Biochemist: The target is a bacterial lipoprotein with this sequence: MEFIVAEEGIPQNIGCQGALIAYYGSEIEFHYETVPPHGDEIFSAKLPLLGLDLPFWIYGRNLIFLDAYYLLAETVKKGTWNPITSMLINIHTGEYSSLDHWYNHISIEQNGLELKNDYDGQVLTLKTVDKLHWLALDAESEERN

The starting design is a 75-residue minibinder: RSRLGNESPEEHAIRLSRAFRISLGRFIEFLEESVKENGGLTDNDLEQIEKFARQGEDILEMLEEVAEEELRRRQ

Predicted structure:
Amino acid sequence: MEFIVAEEGIPQNIGCQGALIAYYGSEIEFHYETVPPHGDEIFSAKLPLLGLDLPFWIYGRNLIFLDAYYLLAETVKKGTWNPITSMLINIHTGEYSSLDHWYNHISIEQNGLELKNDYDGQVLTLKTVDKLHWLALDAESEERN
Amino acid sequence: RSRLGNESPEEHAIRLSRAFRISLGRFIEFLEESVKENGGLTDNDLEQIEKFARQGEDILEMLEEVAEEELRRRQ
């Protein structure tokens, strides 16, 4: 397992050996699960400082860390390869928000992010996280799964 | 400042500091194992040290700002 210190705004990839990624004191730990044919590896993830497992799988590509708290990641339902949905995850608190679509191309602008799906041309501009719908993890709910 | 509602700047700085202390311990263990395996710090280790240290500096600056603002307020 590799130890990686995340750099803000720089896309991070991880390999099948998995990784512990640290960012401003919070950590996210990736364990290899599967790979689609001709695709990239998919990982389960946990937040070790909180003792929480994320309820989805994450592609080990285009992992972008932002503003001390956030990971932007490409996710799937556990046990699946598709459909891919982009998620914003607060790795410090365990809260997360679905962006309701897959965005595979991220541009970091002065006051926000421009997210694009290169395959269908859909664009999302994020200037703030205040308007997103956040869901919280908790240890009791996570353990039931 | 925390996005997540009522977290004050003091709570924010302390929360990051507490997390960073624990993460630092794990990072040191990683470096110790790397030195043992490789006979010294690798180029990748040096890059990780630089990034980790910069994040620690940012957290300490947050603590300084909290103290400065509170001292100013108490005048």

How does it sit on the target?

Structural biologist: Every structure and binding effect here is predicted, and none is measured. The binder lays two helices against the target. The first runs past target Tyr69, His92, Gly25, Leu49, Glu27 and Phe3, and the second covers target Val5 through Glu7, Tyr23 and Tyr24. The binder's N-terminal loop reaches target Tyr69, Val129 and Asp130. Each step changes the best design so far, called the template, and is judged against it.

Biochemist: The first step is Lys51Arg, in the binder's second helix. What happens?

Structural biologist: Lys51 lies against target Val5 and forms a salt bridge with target Glu7. Predicted affinity is about the same, so the template stays. Arginine keeps the bridge and adds a hydrogen bond to the backbone of target Val5. The two long, positive side chains appear to do much the same job.

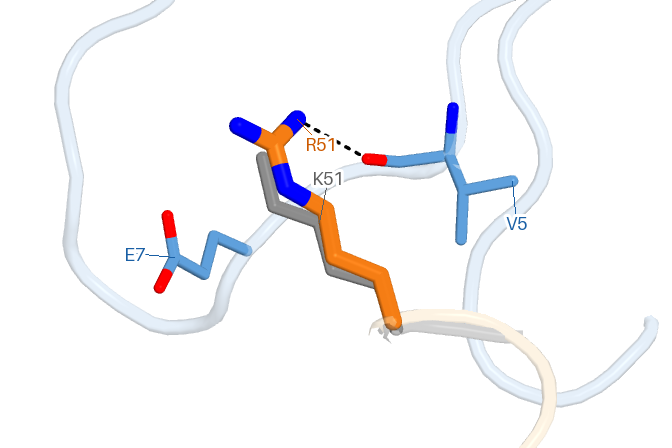
Lys51Arg beside target Val5 and Glu7, with the old side chain gray, the new one orange and target residues blue. Only one of the repeated predictions is pictured each time, with dashes for its possible hydrogen bonds; the description keeps to bonds found in a majority of the models.

Biochemist: What about Ser23Tyr, in the first helix?

Structural biologist: Ser23 touches target Gly25 and hydrogen-bonds to target Glu27. The change is expected to hurt badly. Tyrosine meets target Ala22 and Gly25 but loses the bond, while binder Phe20 and Phe52 lose contacts of their own. The ring is probably too large for so close an approach.

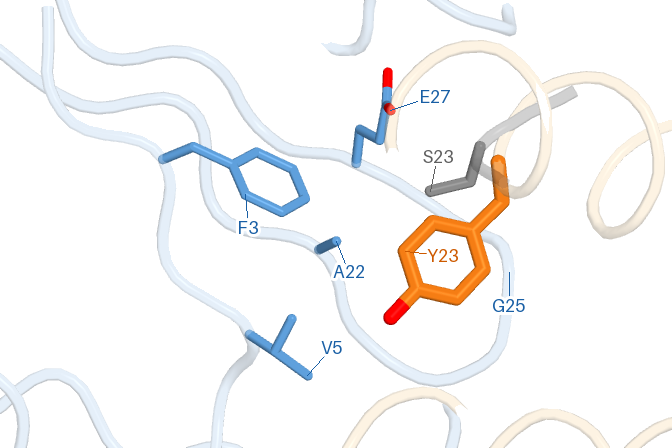
Ser23Tyr with target Phe3, Val5, Ala22, Gly25 and Glu27.

Biochemist: And Asp58Pro, in the second helix?

Structural biologist: Asp58 rests against target Tyr24 and hydrogen-bonds to it. The change is computed to be roughly neutral and is not kept. Proline touches that tyrosine without the bond, and the binder shifts. New hydrogen bonds from binder Arg15, Gln48 and Lys51 to the target backbone may offset the loss.

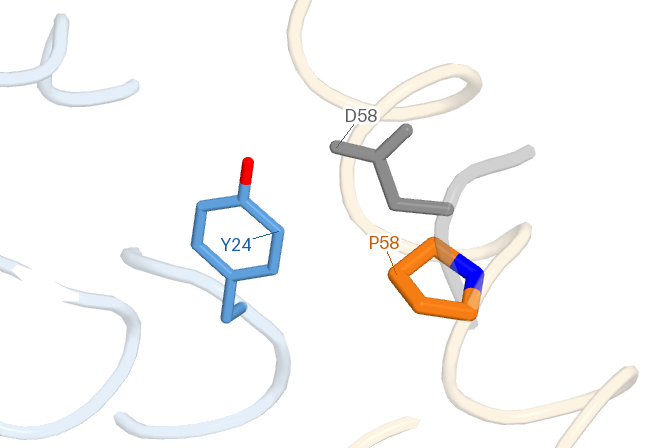
Asp58Pro next to target Tyr24.

Biochemist: How do Arg26Ile and Gln55Met, one in each helix, fare together?

Structural biologist: Arg26 contacts target Phe3 and Leu20 and makes a salt bridge with target Glu27. Gln55 hydrogen-bonds to the target backbone at Ala6 and Tyr24. Predicted affinity decreases sharply. Isoleucine only grazes the target, and methionine lies against target Val5, Tyr23 and Tyr24 without glutamine's bonds. Losing those polar links is a plausible cause, though neither change is isolated.

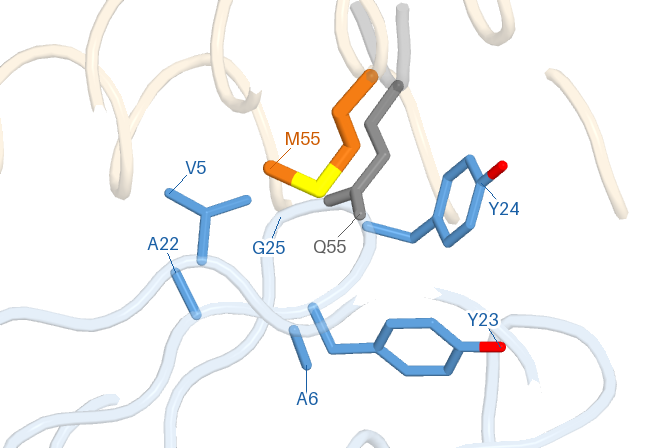
Gln55Met among target Val5, Ala6, Tyr23 and Tyr24.

Biochemist: Next come Ser23Asn and Lys51Ile.

Structural biologist: Ser23 bonds to target Glu27, and Lys51 pairs with the charge of target Glu7. The combination is computed to be unfavorable. Asparagine preserves the hydrogen bond, and isoleucine still touches target Val5 and Glu7 but cannot form a salt bridge. The missing charge or the extra bulk at binder position 23 could be responsible.

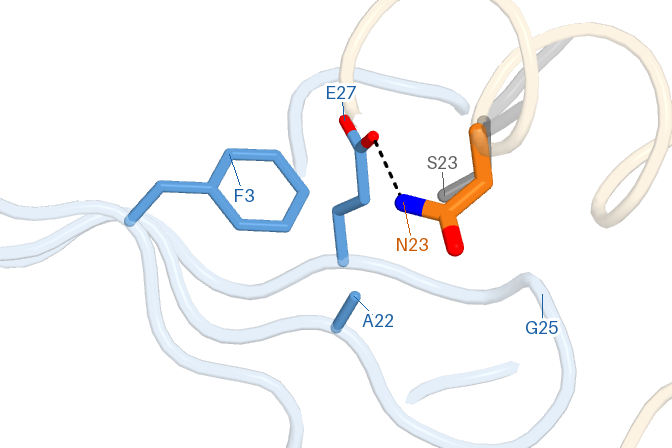
Ser23Asn with target Phe3, Ala22, Gly25 and Glu27.

Biochemist: What of His12Gln with Arg26Thr, both in the first helix?

Structural biologist: His12 hydrogen-bonds to target Tyr69, and Arg26 spans target Phe3, Leu20 and Glu27. Predicted affinity hardly moves, and the template stands. Glutamine still touches target Tyr69 and threonine target Glu27, but the hydrogen bond and salt bridge are gone. This suggests that neither is essential here.

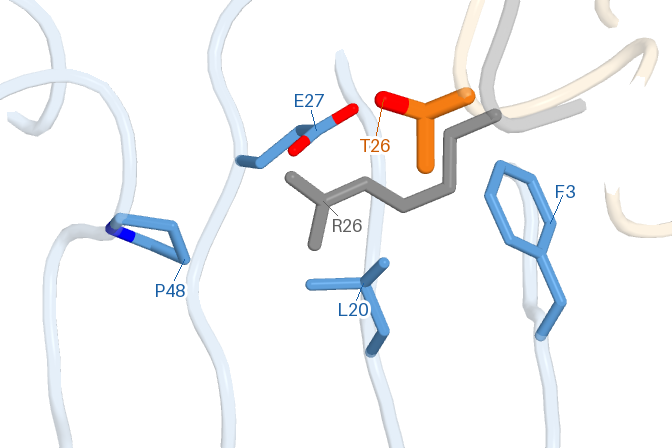
Arg26Thr with target Phe3, Leu20, Glu27 and Pro48.

Biochemist: And Ala19Thr with Phe52Arg?

Structural biologist: Ala19, in the first helix, sits against target Gly25, and Phe52, in the second, against target Val5. The pair is expected to hurt greatly. No reliable binding arrangement emerges, so the new contacts are unknown. A branched side chain may crowd the glycine, or a charge may suit the nonpolar valine poorly.

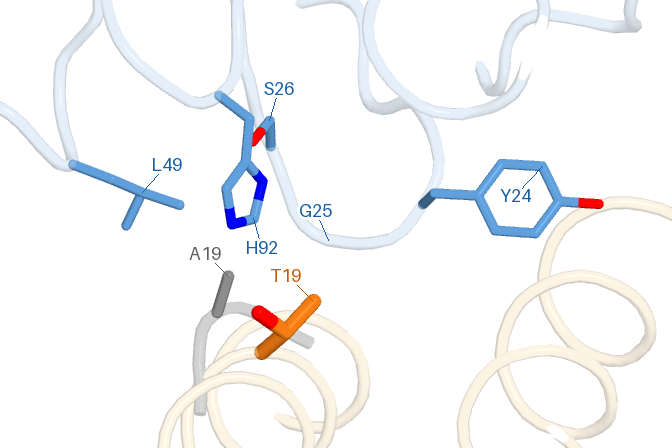
Ala19Thr, laid onto the earlier design's pose, near target Tyr24, Gly25, Ser26, Leu49 and His92.

Biochemist: What does Gly5Asn do in the binder's loop?

Structural biologist: Gly5 has no lasting contact with the target. Predicted affinity increases, and Asn5 joins the template. The asparagine only brushes target Tyr69, so contacts don't explain the gain. Replacing a flexible glycine might restrain the loop.

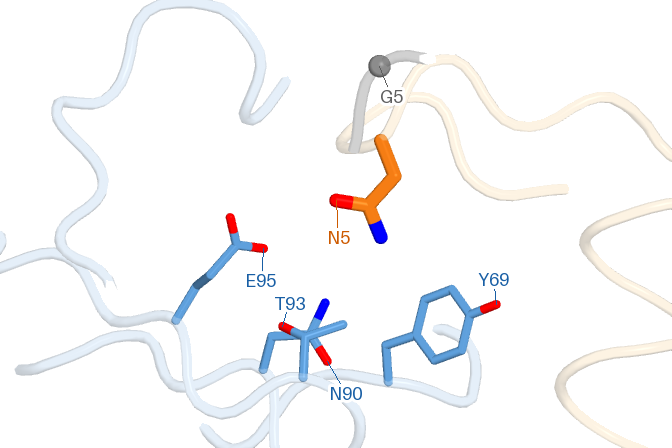
Gly5Asn with target Tyr69, Asn90, Thr93 and Glu95.

Biochemist: How about the neighbors Lys51Tyr and Phe52Met?

Structural biologist: Both old residues touch target Val5, and Lys51 also reaches target Glu7. This step is computed to be strongly unfavorable. The binder can no longer be placed with any certainty. Perhaps the second helix needs the charge, the phenyl ring or both to settle here.

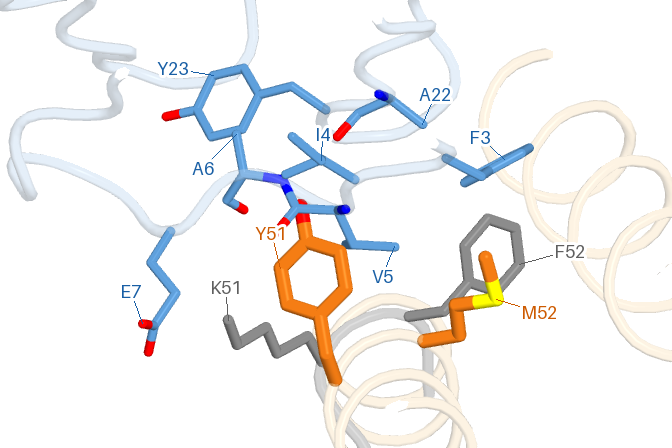
Lys51Tyr and Phe52Met, laid onto the earlier design's pose, with target Phe3 through Glu7, Ala22 and Tyr23.

Biochemist: Then Ser2Leu in the loop, with Leu16Val in the first helix?

Structural biologist: Ser2 makes no steady contact, and in this template Leu16 touches target Ala68 and Tyr69. The pair is expected to help, and both are carried forward. Leu2 reaches target Gly112, while Val16 stays against target Tyr69. More of the loop engages too: binder Arg3 forms a salt bridge with target Asp67, binder Leu4 meets target Leu113, and the backbone of binder Asn6 bonds to target Asp130. A better seated loop is the likely reason, but neither change can take the credit alone.

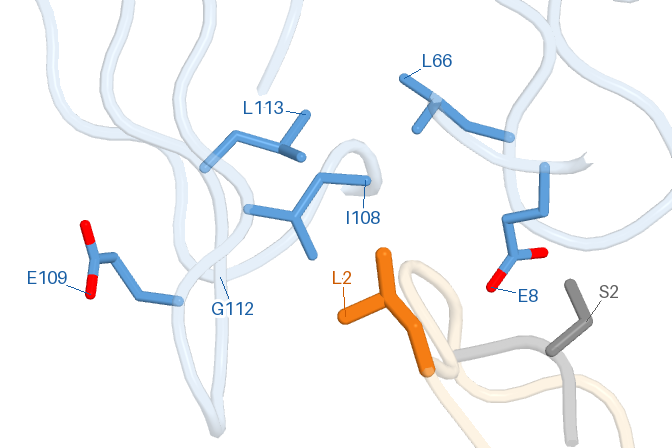
Ser2Leu, with the old binder laid onto the new pose, near target Leu66, Ile108, Gly112 and Leu113.

Biochemist: What follows from Glu7Leu and Arg26Leu in the binder?

Structural biologist: Binder Glu7, in the loop, hydrogen-bonds to target Tyr69, and Arg26 bridges to target Glu27. Predicted affinity decreases. Leu7 touches the tyrosine without bonding, Leu26 skims target Glu27 and Leu49, and binder Leu4 loses target Leu113. Since an earlier pair gives up Arg26 at no clear cost, the loop change is suspect, though leucine may also suit position 26 less than threonine does.

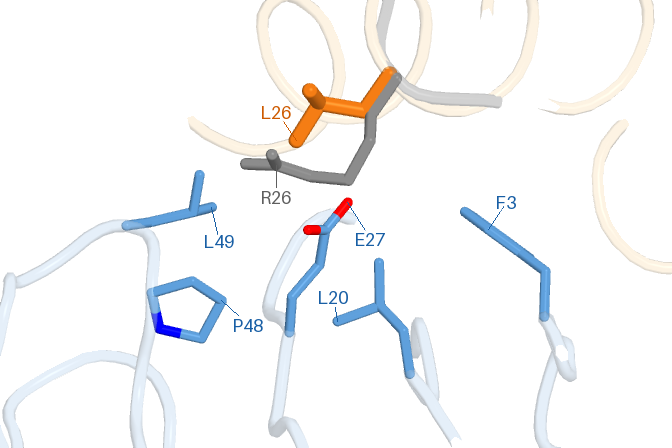
Arg26Leu with target Phe3, Leu20, Glu27, Pro48 and Leu49.

Biochemist: And Ala19His by itself?

Structural biologist: Ala19 lies against target Gly25. The change is computed to be unfavorable. Histidine contacts target Leu49 instead, binder Arg15 loses target Tyr69 and His92, and binder Arg26 loses target Phe3. A glycine lets a helix come close, and the larger side chain probably spoils that fit.

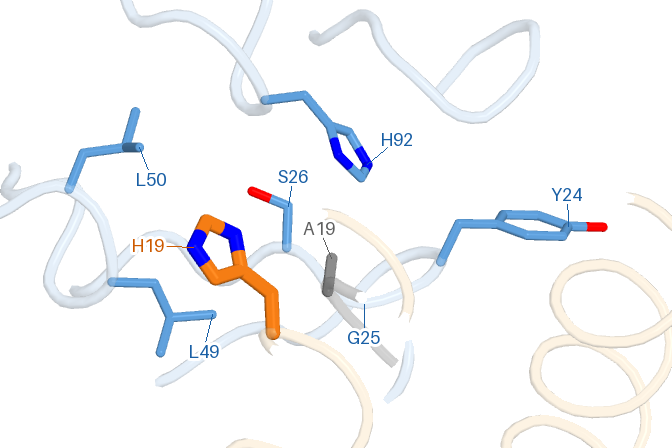
Ala19His among target Tyr24, Gly25, Leu49 and His92.

Biochemist: What about Val16Trp with Ile59Phe?

Structural biologist: Val16 touches target Tyr69, and Ile59, in the second helix, touches target Tyr24. There is a large decrease in predicted affinity. Tryptophan bonds to the backbone of target Tyr24 and contacts target Ala68, Tyr69 and His92, but Phe59 finds no stable partner. The binder shifts, and its Arg3 and Leu4 let go of target Asp67. The added bulk seems to win local contacts at the expense of the overall fit.

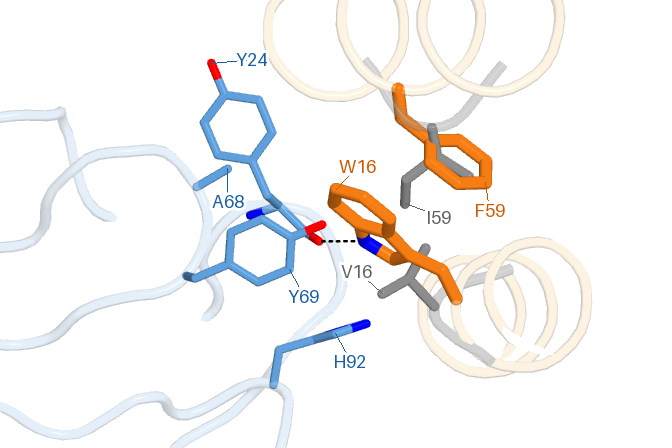
Val16Trp and Ile59Phe, with the old binder laid onto the new pose, beside target Tyr24, Ala68, Tyr69 and His92.

Biochemist: How does Leu4Phe fare in the loop?

Structural biologist: Leu4 nestles among target Asp67, Tyr70, Leu113 and Val129, while its backbone bonds to target Asp67, Thr128 and Val129. Phenylalanine is expected to hurt. It adds contacts with target Leu66 and Lys127, but of those bonds keeps only the one to Asp67, and binder Asn6 loses its bond to target Asp130. The ring probably pushes the loop backbone out of line.

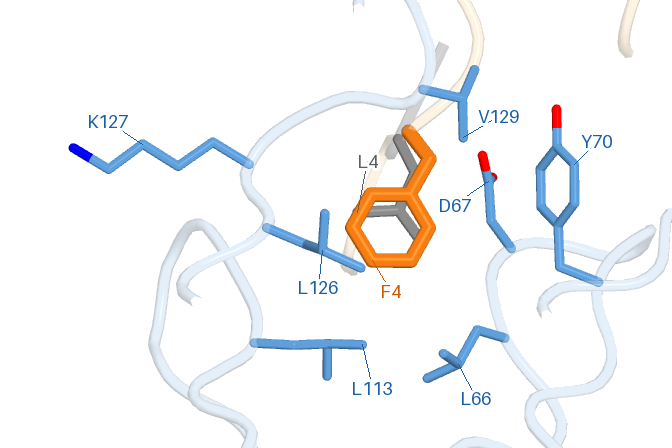
Leu4Phe among target Leu66, Asp67, Tyr70, Leu113, Lys127 and Val129.

Biochemist: And Asp58Trp?

Structural biologist: Asp58 still hydrogen-bonds to target Tyr24. This change is computed to be highly unfavorable. Tryptophan touches the tyrosine without bonding, and distant contacts with target Phe3, Leu113 and Asp130 disappear. Proline also lacks the bond yet is tolerated in the starting design, so bulk is the likelier problem.

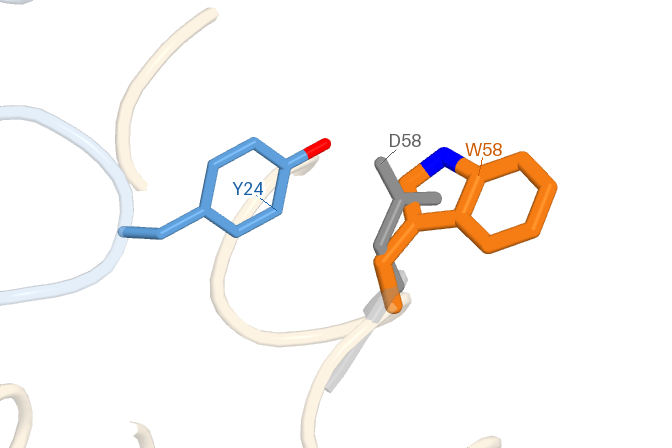
Asp58Trp next to target Tyr24.

Biochemist: What happens with Leu4Tyr and Ser23Ala?

Structural biologist: Leu4 occupies its niche by target Leu113 and Val129, and Ser23 bonds to target Glu27. Predicted affinity decreases steeply. Tyr4 lies against target Tyr69 instead, and Ala23 keeps only target Gly25. The binder shifts, and its loop loses polar links to target Asp67, Tyr70 and Asp130. The displaced loop and the missing serine hydroxyl may both contribute.

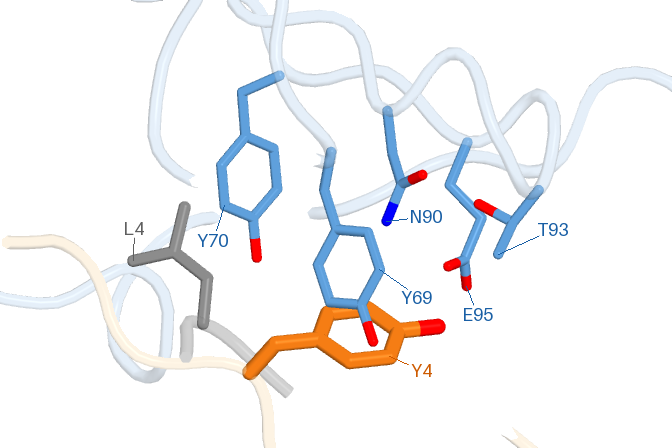
Leu4Tyr, with the old binder laid onto the new pose, near target Tyr69, Tyr70, Asn90, Thr93 and Glu95.

Biochemist: And Phe52Tyr?

Structural biologist: Phe52 rests on target Val5. The change is expected to hurt. Tyrosine keeps that contact, although binder Arg26 loses target Phe3 and Leu20. The local contacts offer little explanation, but the added hydroxyl may be awkward in a nonpolar spot.

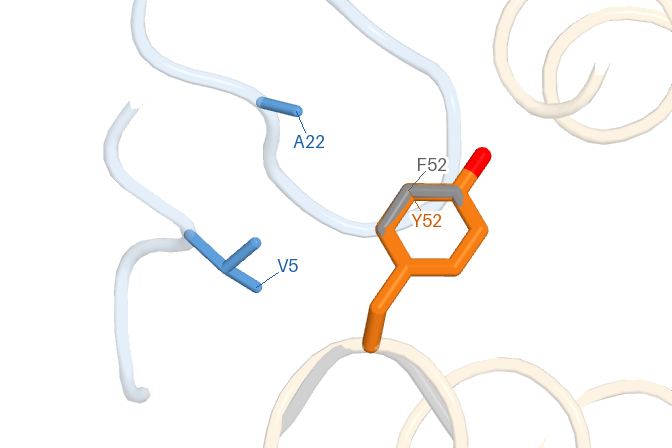
Phe52Tyr with target Val5 and Ala22.

Biochemist: Which design comes out best overall?

Structural biologist: The template carrying Ser2Leu, Gly5Asn and Leu16Val. Its predicted affinity is far higher than the starting design's, and its interface is modelled with confidence. Its sequence is: RLRLNNESPEEHAIRVSRAFRISLGRFIEFLEESVKENGGLTDNDLEQIEKFARQGEDILEMLEEVAEEELRRRQ

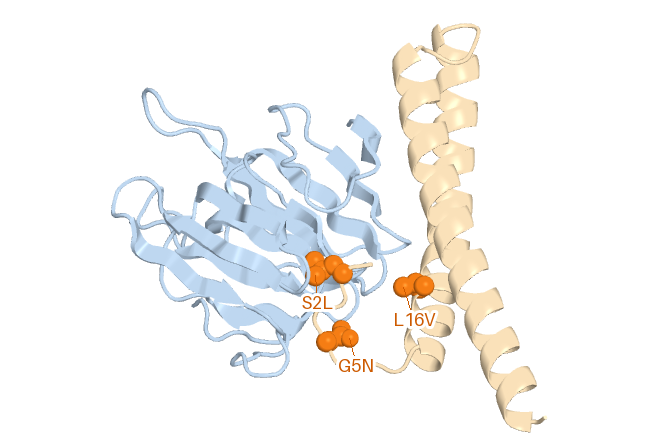
The whole final complex, with the target pale blue, the binder pale orange and the side chains that differ from the start as orange spheres.

Biochemist: So what does this target want from a binder?

Structural biologist: The predictions favor a well seated loop beside two closely fitting helices. In the loop, they favor leucine at position 4, its side chain among target Tyr70, Leu113 and Val129 and its backbone hydrogen-bonded to the target. They also favor binder Asn5, and Leu2 with Val16 as a pair. Binder Glu7, bonded to target Tyr69, may be worth keeping.

On the first helix, they favor small residues facing target Gly25: alanine at 19, and serine at 23 to bond with target Glu27. On the second, they favor phenylalanine at 52 against target Val5. With less certainty, because the evidence comes from paired changes, they favor a positive charge at 51 for target Glu7 and glutamine at 55 for the target backbone. Binder His12 and Arg26 look more negotiable, though both pairs that put a nonpolar residue at 26 are computed to be unfavorable.

Above all, the predictions disfavor added bulk where the fit is already close. Aromatic replacements at binder positions 4, 19, 23 and 58, or at 16 and 59 together, are all expected to hurt, even when the ring makes new contacts of its own.